# Fitting a helical minibinder to a cupin domain

How can a helix cover a largely greasy β-sheet while accommodating the charges and exposed backbone around its rim? That was the problem posed by this target, an (S)-ureidoglycine aminohydrolase cupin domain-containing protein from Actinomycetes. All structures and binding effects described here were predicted by computation, and none was measured in a laboratory.

Target sequence: MAFEILSGLDTRMPAAQPKPTSVDGQVESSVSIPGLRTGEVGLWECDEGTFTADRSTFAEVCYIIAGEAVIATDGASDDMAVSAGSLFVLPRGWRGTWTIREPVRKAFVLISDESPA

Starting binder, 85 residues: HPLTPREQALQEYRRELKARFDTFEALVRELINEHYERAMAAARRSRKYRNNEERVEELRREQLEALEENDEKIREVYEAILAAQ

This is the structural model for those sequences.
């Protein structure tokens, strides 16, 4: 029900699927919160390992519910360490790599719409 | 004057974007509250602390700070996206 998805720690996730960009055979799962236009707010989880990610056409705001990871931005010299309680943005145009050190659960919002011309 | 088609589309876009951020903010608040409720319950049962009420009050202060910090950051991100449009 709606309360279960708002209780992110206890929300039952769908069956995990292979993460396509993983180099470690990671699996991922996601669910979108109903009542919005389309899948723009949701929960995601992924196990330990390294995968590449692409936000070339959309931005993502992330809140880490549980776990630990290091995020490397392509072309940048500094990595960003994230853990439970971290709130951060992957801006439109971002590309990079996640290395998950403890299985991650994350809440997110995607911003793929452009303002009307 | 009535809104032009472009102005109507912009108003709808802003309304939808705000709804996404309101939902996200509510979700983040629930996660923070749930975390601290569990931590405070555990602190009340713990034999680790000389005064469990002091630990619970410390956790409540941390909770309020986390709520405020995250609300502020979410609002800043939302406003930055609007300003970039």
């Amino acid at each position: 029900m709606a309360f279960e998805i708002l209780s992110g720690l206890d929300t039952r996730m769908p069956a995990a699927q292979p993460k396509p960009t993983s180099v470690d055979g990671q699996v991922e799962s996601s669910v979108s919160i109903p009542g919005l236009r389309t899948g723009e707010v949701g929960l995601w989880e992924c196990d330990e390992g390294t995968f590449t990610a692409d936000r070339s056409t959309f931005a993502e705001v992330c809140y880490i519910i549980a776990g630990e990871a290091v995020i490397a931005t392509d072309g940048a010299s500094d990595d960003m360490a994230v853990s439970a309680g971290s709130l951060f943005v992957l801006p439109r145009g971002w590309r990079g790599t996640w290395t998950i050190r403890e299985p991650v659960r994350k809440a997110f919002v995607l911003i793929s719409d452009e303002s009307p011309a | 004057h009535p809104l032009t088609p472009r102005e109507q589309a912009l108003q709808e876009y802003r309304r939808e974007l705000k709804a996404r951020f309101d939902t996200f903010e509510a979700l983040v608040r629930e996660l923070i509250n749930e975390h601290y409720e569990r931590a405070m319950a555990a602190a009340r049962r713990s034999r680790k602390y000389r005064n469990n009420e002091e630990r619970v009050e410390e956790l409540r202060r941390e909770q309020l700070e986390a709520l405020e910090e995250n609300d502020e950051k979410i609002r800043e991100v939302y406003e930055a996206i609007l300003a970039a449009q």

The binder's first helix lay across the target's strands, and its second reached target Val61, Leu87 and Val89. Each variant was made from the best design so far, called the current lead, and compared with it.

## p.Phe21Tyr and p.Glu34Pro

This variant was predicted to bind far less strongly than the starting design. Binder Phe21 had rested against target Val61 and Ile111, while Glu34 sat near the like charge of target Asp10. The variant could not be placed reliably. A hydroxyl among greasy residues or a proline disrupting the first helix could each have been responsible.

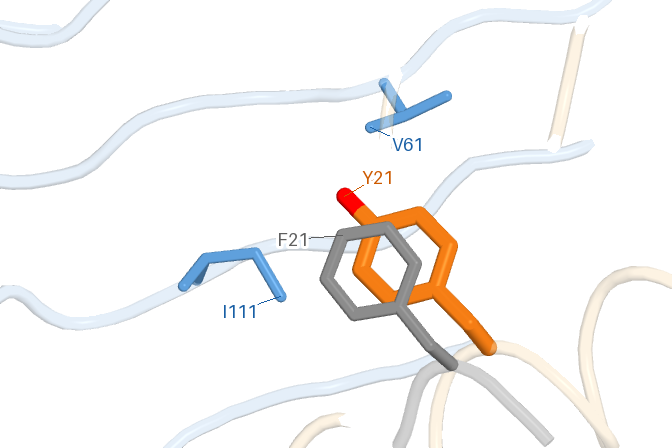
The p.Phe21Tyr swap beside target Val61 and Ile111, with the old side chain gray, the new one orange and target residues blue. In every panel, a dashed line is a polar contact in that particular model; the text counts only contacts that most of the models share.

## p.Leu17Phe

The computed result was a loss relative to the current lead. Leu17, in the first helix, had touched target Ile111. No dependable pose emerged with phenylalanine, so crowding by the rigid ring was only a plausible explanation.

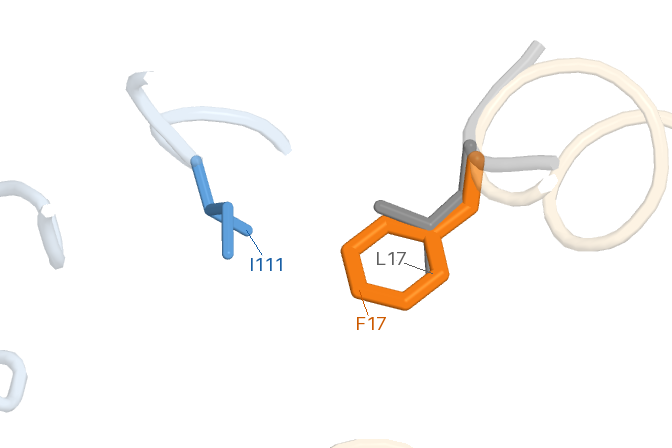
The p.Leu17Phe swap beside target Ile111.

## p.Val77Leu

This variant was expected to associate less readily than the current lead. From the second helix, Val77 had met target Val61 and Val89. Leucine is also greasy but reaches farther, perhaps too far here, although its placement remained uncertain.

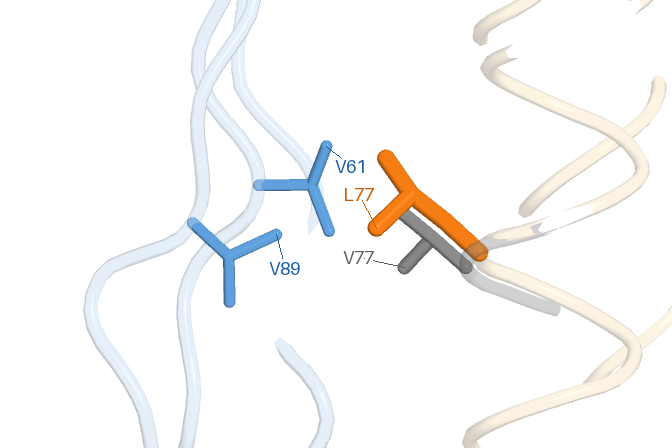
The p.Val77Leu swap with target Val61 and Val89.

## p.Tyr13Arg and p.Phe24Trp

Predicted binding was much weaker than the current lead's. Binder Tyr13 had lain along the target's tail, from Asp113 to Pro116, and Phe24 had nestled among target Val61, Tyr63, Leu87 and the Ala107–Val109 strand. With both aromatic contacts altered and no trustworthy pose, neither swap could be singled out.

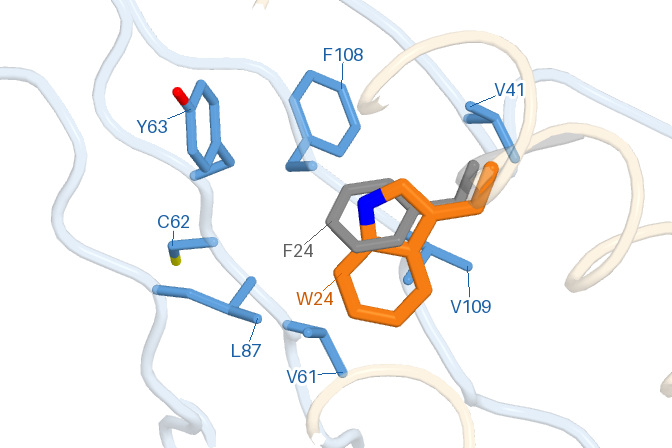
The p.Phe24Trp swap laid onto the earlier design's pose, among target residues including Val61, Tyr63, Phe108 and Val109.

## p.Tyr13Gln and p.Lys73Ala

The modelled outcome was a large loss. Glutamine removed the ring lying against the target's tail, and alanine removed most of the second-helix side chain that had leaned on target Leu87. Lost packing at either place might have mattered, but the bound arrangement was unresolved.

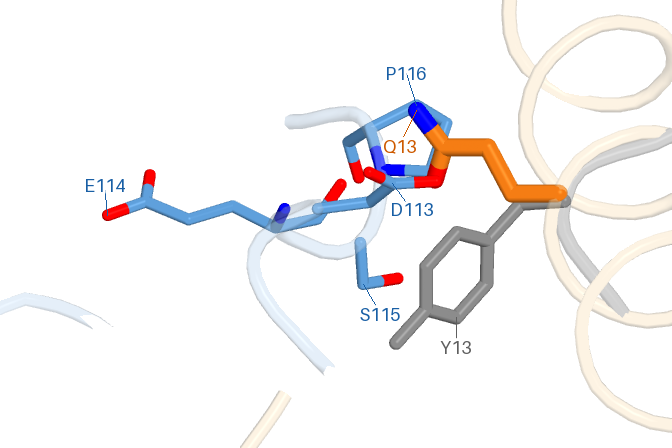
The p.Tyr13Gln swap laid onto the earlier design's pose, beside target Asp113, Glu114, Ser115 and Pro116.

## p.Arg20Met and p.His35Arg

This variant was predicted to associate far more readily and became the current lead, carrying both swaps forward. Binder Arg20 had touched target Glu40 and Val109 and formed a salt bridge with Asp113. Met20 instead settled against target Leu36, Thr38, Gly39 and Val41. Farther along the helix, His35 had only grazed target Leu9, whereas Arg35 hydrogen-bonded to the backbone of target Ala84.

Binder Glu16 also gained hydrogen bonds to target Thr38, and Tyr13 exchanged target Asp113 for Thr38. An uncharged residue at position 20 may have let the helix sit closer to this loop, but the two swaps' contributions were not separated.

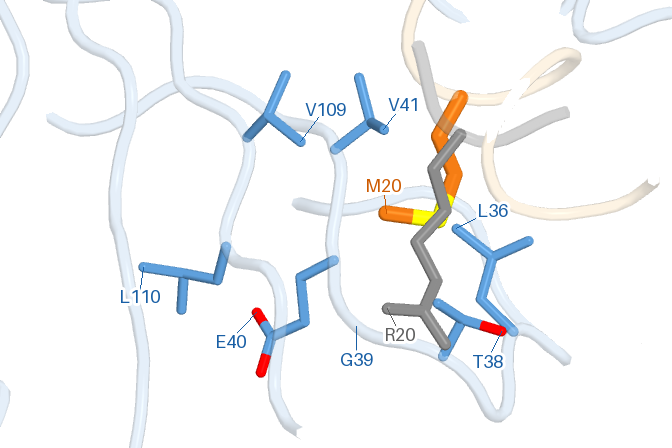
The p.Arg20Met swap among target residues including Leu36, Thr38, Gly39, Glu40 and Val41.

## p.Lys73Phe

Predicted binding matched the current lead's, and the swap was not kept. Phenylalanine preserved lysine's contact with target Leu87 and added Phe88 and Val89, while binder Asn70 also reached Leu87. The extra packing brought no evident benefit.

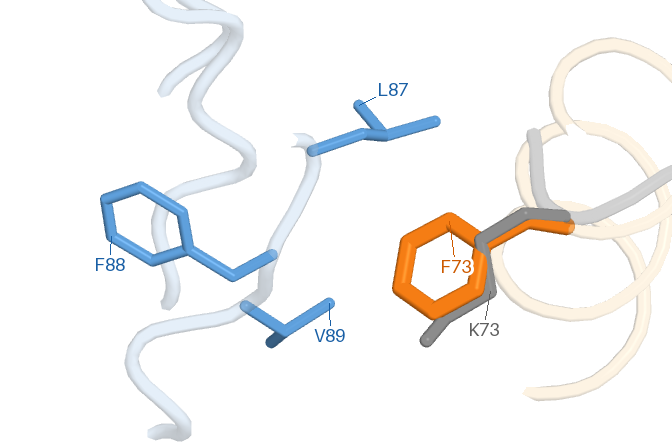
The p.Lys73Phe swap against target Leu87, Phe88 and Val89.

## p.Ala26Arg

The computed result was a loss. Ala26, in the first helix, had made no lasting contact, and arginine merely brushed target Ile5. Binder Glu30 also lost touch with target Ser7. The long, charged side chain may have disturbed this edge without finding a partner.

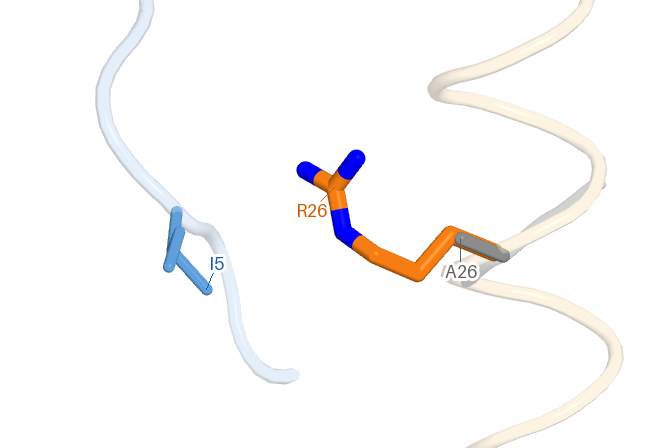
The p.Ala26Arg swap near target Ile5.

## p.Ala19Thr

This variant was expected to associate as readily as the current lead, which stayed in place. Binder Ala19 had touched target Phe3, but threonine found no consistent partner, and Phe21 slipped from target Val109. These small contacts appeared dispensable.

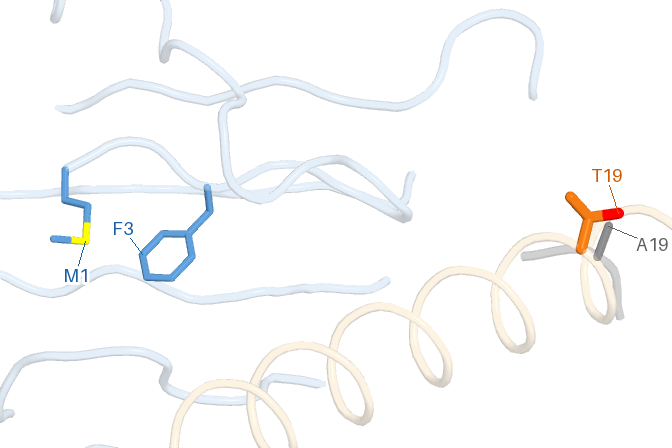
The p.Ala19Thr swap near target Met1 and Phe3.

## p.Tyr13Ala

The variant was predicted to bind less strongly than the current lead. Tyrosine had spanned target Thr38, Ser115 and Pro116, whereas alanine scarcely reached Thr38. Binder Met20 traded target Thr38 for Val109, which Phe21 no longer touched. This lone swap suggested that the broad ring helped by bridging the target's loop and tail.

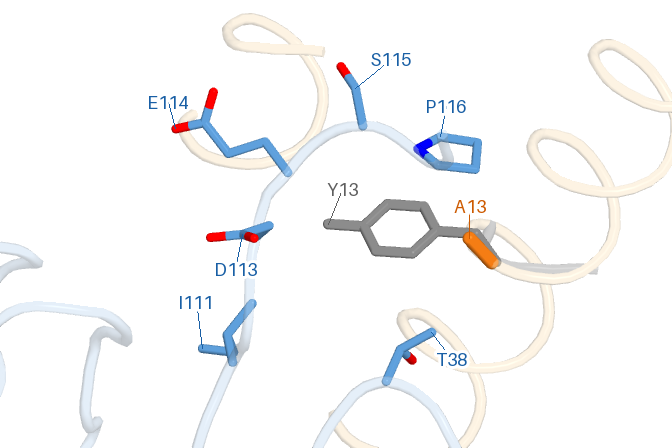
The p.Tyr13Ala swap with target Thr38, Ile111 and Asp113 through Pro116.

## p.Tyr13Leu and p.Met20Gln

The modelled result was a large loss. Leucine took away the bridging ring, and glutamine put a polar amide where methionine had met target Leu36 and Val41. Either change could have been costly, and no reliable pose was available to distinguish them.

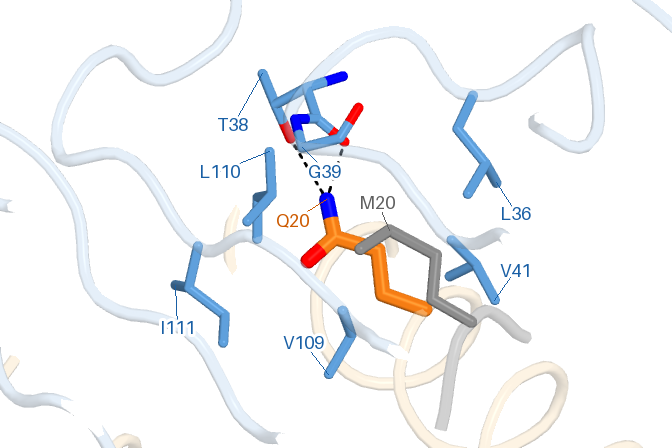
The p.Met20Gln swap among target residues including Leu36, Thr38, Val41 and Val109.

## p.Leu31Asp

This variant was predicted to associate more readily and became the current lead. Leu31, in the first helix, had contacted target Gly8, Leu9, Tyr63 and Ile65. Aspartate kept the latter pair and added a hydrogen bond to Tyr63, whose hydroxyl is a natural partner for a carboxylate.

Nearby packing shifted too. Binder Met20 gained target Glu40 and Val109, Phe24 exchanged target Leu87 for Cys62, and Glu30 and Glu34 lost contacts with target Ser7 and Leu9, respectively. The new bond and the reseating plausibly outweighed the lost greasy surface.

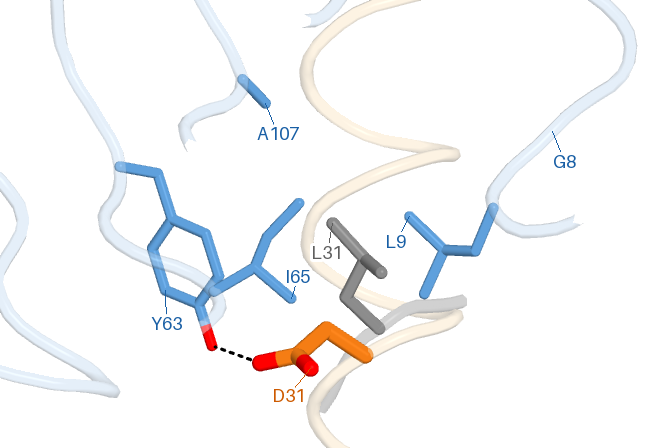
The p.Leu31Asp swap with target Gly8, Leu9, Tyr63, Ile65 and Ala107.

## p.Phe24Trp and p.Glu30Tyr

Computed binding was much weaker than the current lead's. Trp24 retained most of phenylalanine's neighbours and hydrogen-bonded to the backbone of target Ala107. Tyr30 still touched target Leu9 but lost glutamate's bond to that residue's backbone, and binder Leu27 left target Gly8 and Leu9. Both variants containing Trp24 had fared badly, hinting at excess bulk, though each carried a second swap.

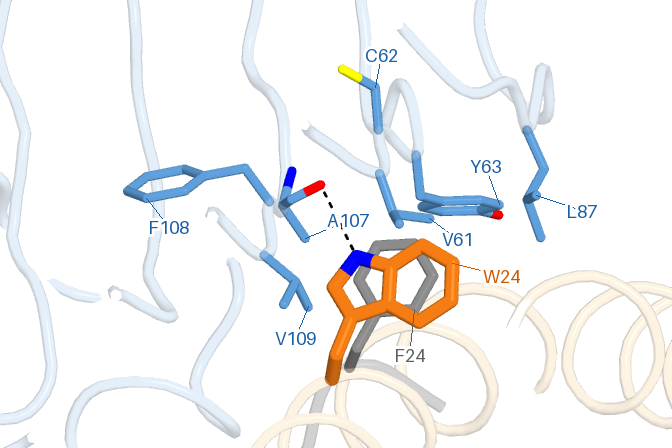
The p.Phe24Trp swap among target residues including Val61, Tyr63, Leu87, Ala107 and Val109.

## p.Met20Ile and p.Glu30Ala

The prediction was parity, so the current lead was retained. Isoleucine covered much the same surface as methionine, exchanging target Glu40 for Ile111. Ala30 gave up the backbone bond to target Leu9 but also removed a negative charge near target Asp10, effects that may have cancelled.

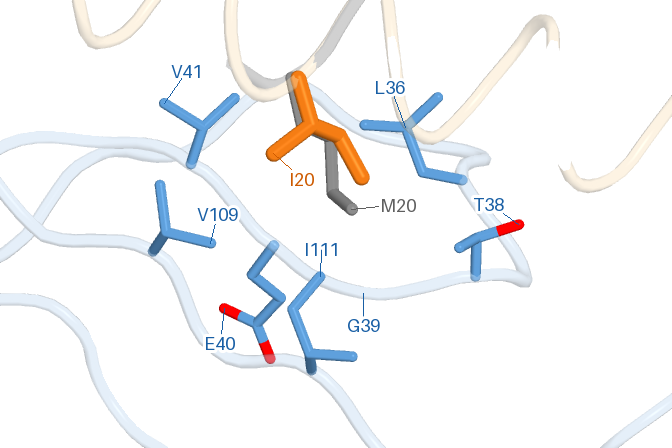
The p.Met20Ile swap among target residues including Leu36, Thr38, Val41, Val109 and Ile111.

## p.Arg35Trp and p.Asn70Trp

This variant was expected to associate far less readily. In the current lead, binder Arg35 hydrogen-bonded to the backbone of target Ile65, but Trp35 made no stable contact. Trp70 pressed against target Tyr63 and Leu87, which asparagine had only skimmed, while binder Ile74 lost target Leu87 and Val77 moved from target Val89 to Val61. The missing bond, a displaced second helix or both could have explained the drop.

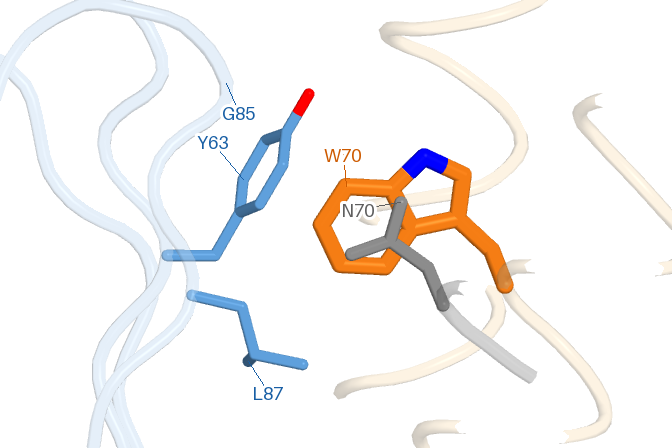
The p.Asn70Trp swap beside target Tyr63, Gly85 and Leu87.

## p.Glu12Arg

Predicted binding equalled the current lead's, and the swap was not adopted. Binder Glu12 had formed a salt bridge with target Arg37, and arginine put a like charge against it instead. Binder Arg6 meanwhile gained a bond to the backbone of target Ala117. Water may have screened the charges at this rim, making the salt bridge worth little.

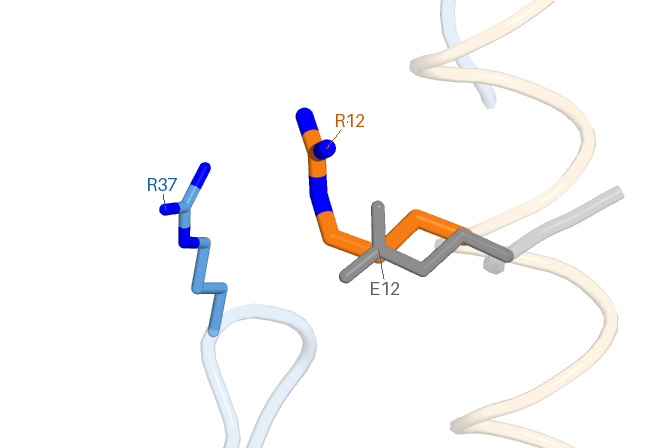
The p.Glu12Arg swap beside target Arg37.

## p.Leu17Ala and p.Met20Ala

The computed result was parity, leaving the current lead unchanged. Ala17 lost target Ile111 and just reached Thr38, while Ala20 kept only target Gly39 and Val41. New hydrogen bonds, from binder Tyr13 and Glu16 to the backbones of target Ser112 and Leu36, respectively, may have compensated. Methionine's bulk thus seemed unnecessary, suggesting that any earlier benefit at position 20 owed more to removing arginine.

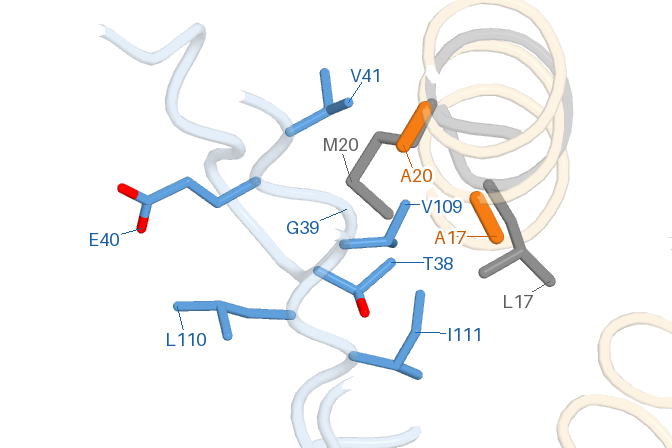
The p.Leu17Ala and p.Met20Ala swaps among target residues including Thr38, Gly39, Val41 and Ile111.

## What the predictions favored

The best design carried p.Arg20Met, p.Leu31Asp and p.His35Arg. It was predicted to bind far better than the start, with a confidently modelled interface.

Final binder: HPLTPREQALQEYRRELKAMFDTFEALVREDINERYERAMAAARRSRKYRNNEERVEELRREQLEALEENDEKIREVYEAILAAQ

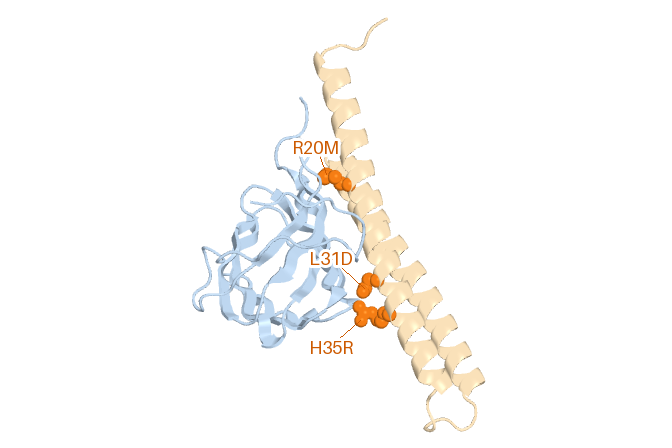
The whole final complex, with the target pale blue, the binder pale orange and side chains that differ from the start as orange spheres.

The predictions favored a greasy centre, with binder Phe21, Phe24 and Leu27 on the target's strands and Ile74 and Val77 supporting from the second helix. Near the target's Leu36–Val41 stretch, they favored a nonpolar residue at binder position 20, where methionine, isoleucine and alanine all appeared in comparable designs. Beside it, Tyr13 bridged loop and tail, and Glu16 supplied hydrogen bonds. At the other end, they favored Asp31 bonding to target Tyr63, with Arg35 reaching target backbone.

The swaps to avoid were enlarging Leu17 to phenylalanine or Val77 to leucine, stripping the ring from Tyr13, and placing arginine at position 26. Tryptophan at 24, 35 or 70, tyrosine at 21 or 30, glutamine at 20 and proline at 34 were suspect, though only tried in pairs. Extra contacts alone did not ensure better predicted binding: this target appeared to want closely fitted nonpolar side chains, bordered by well-placed hydrogen bonds.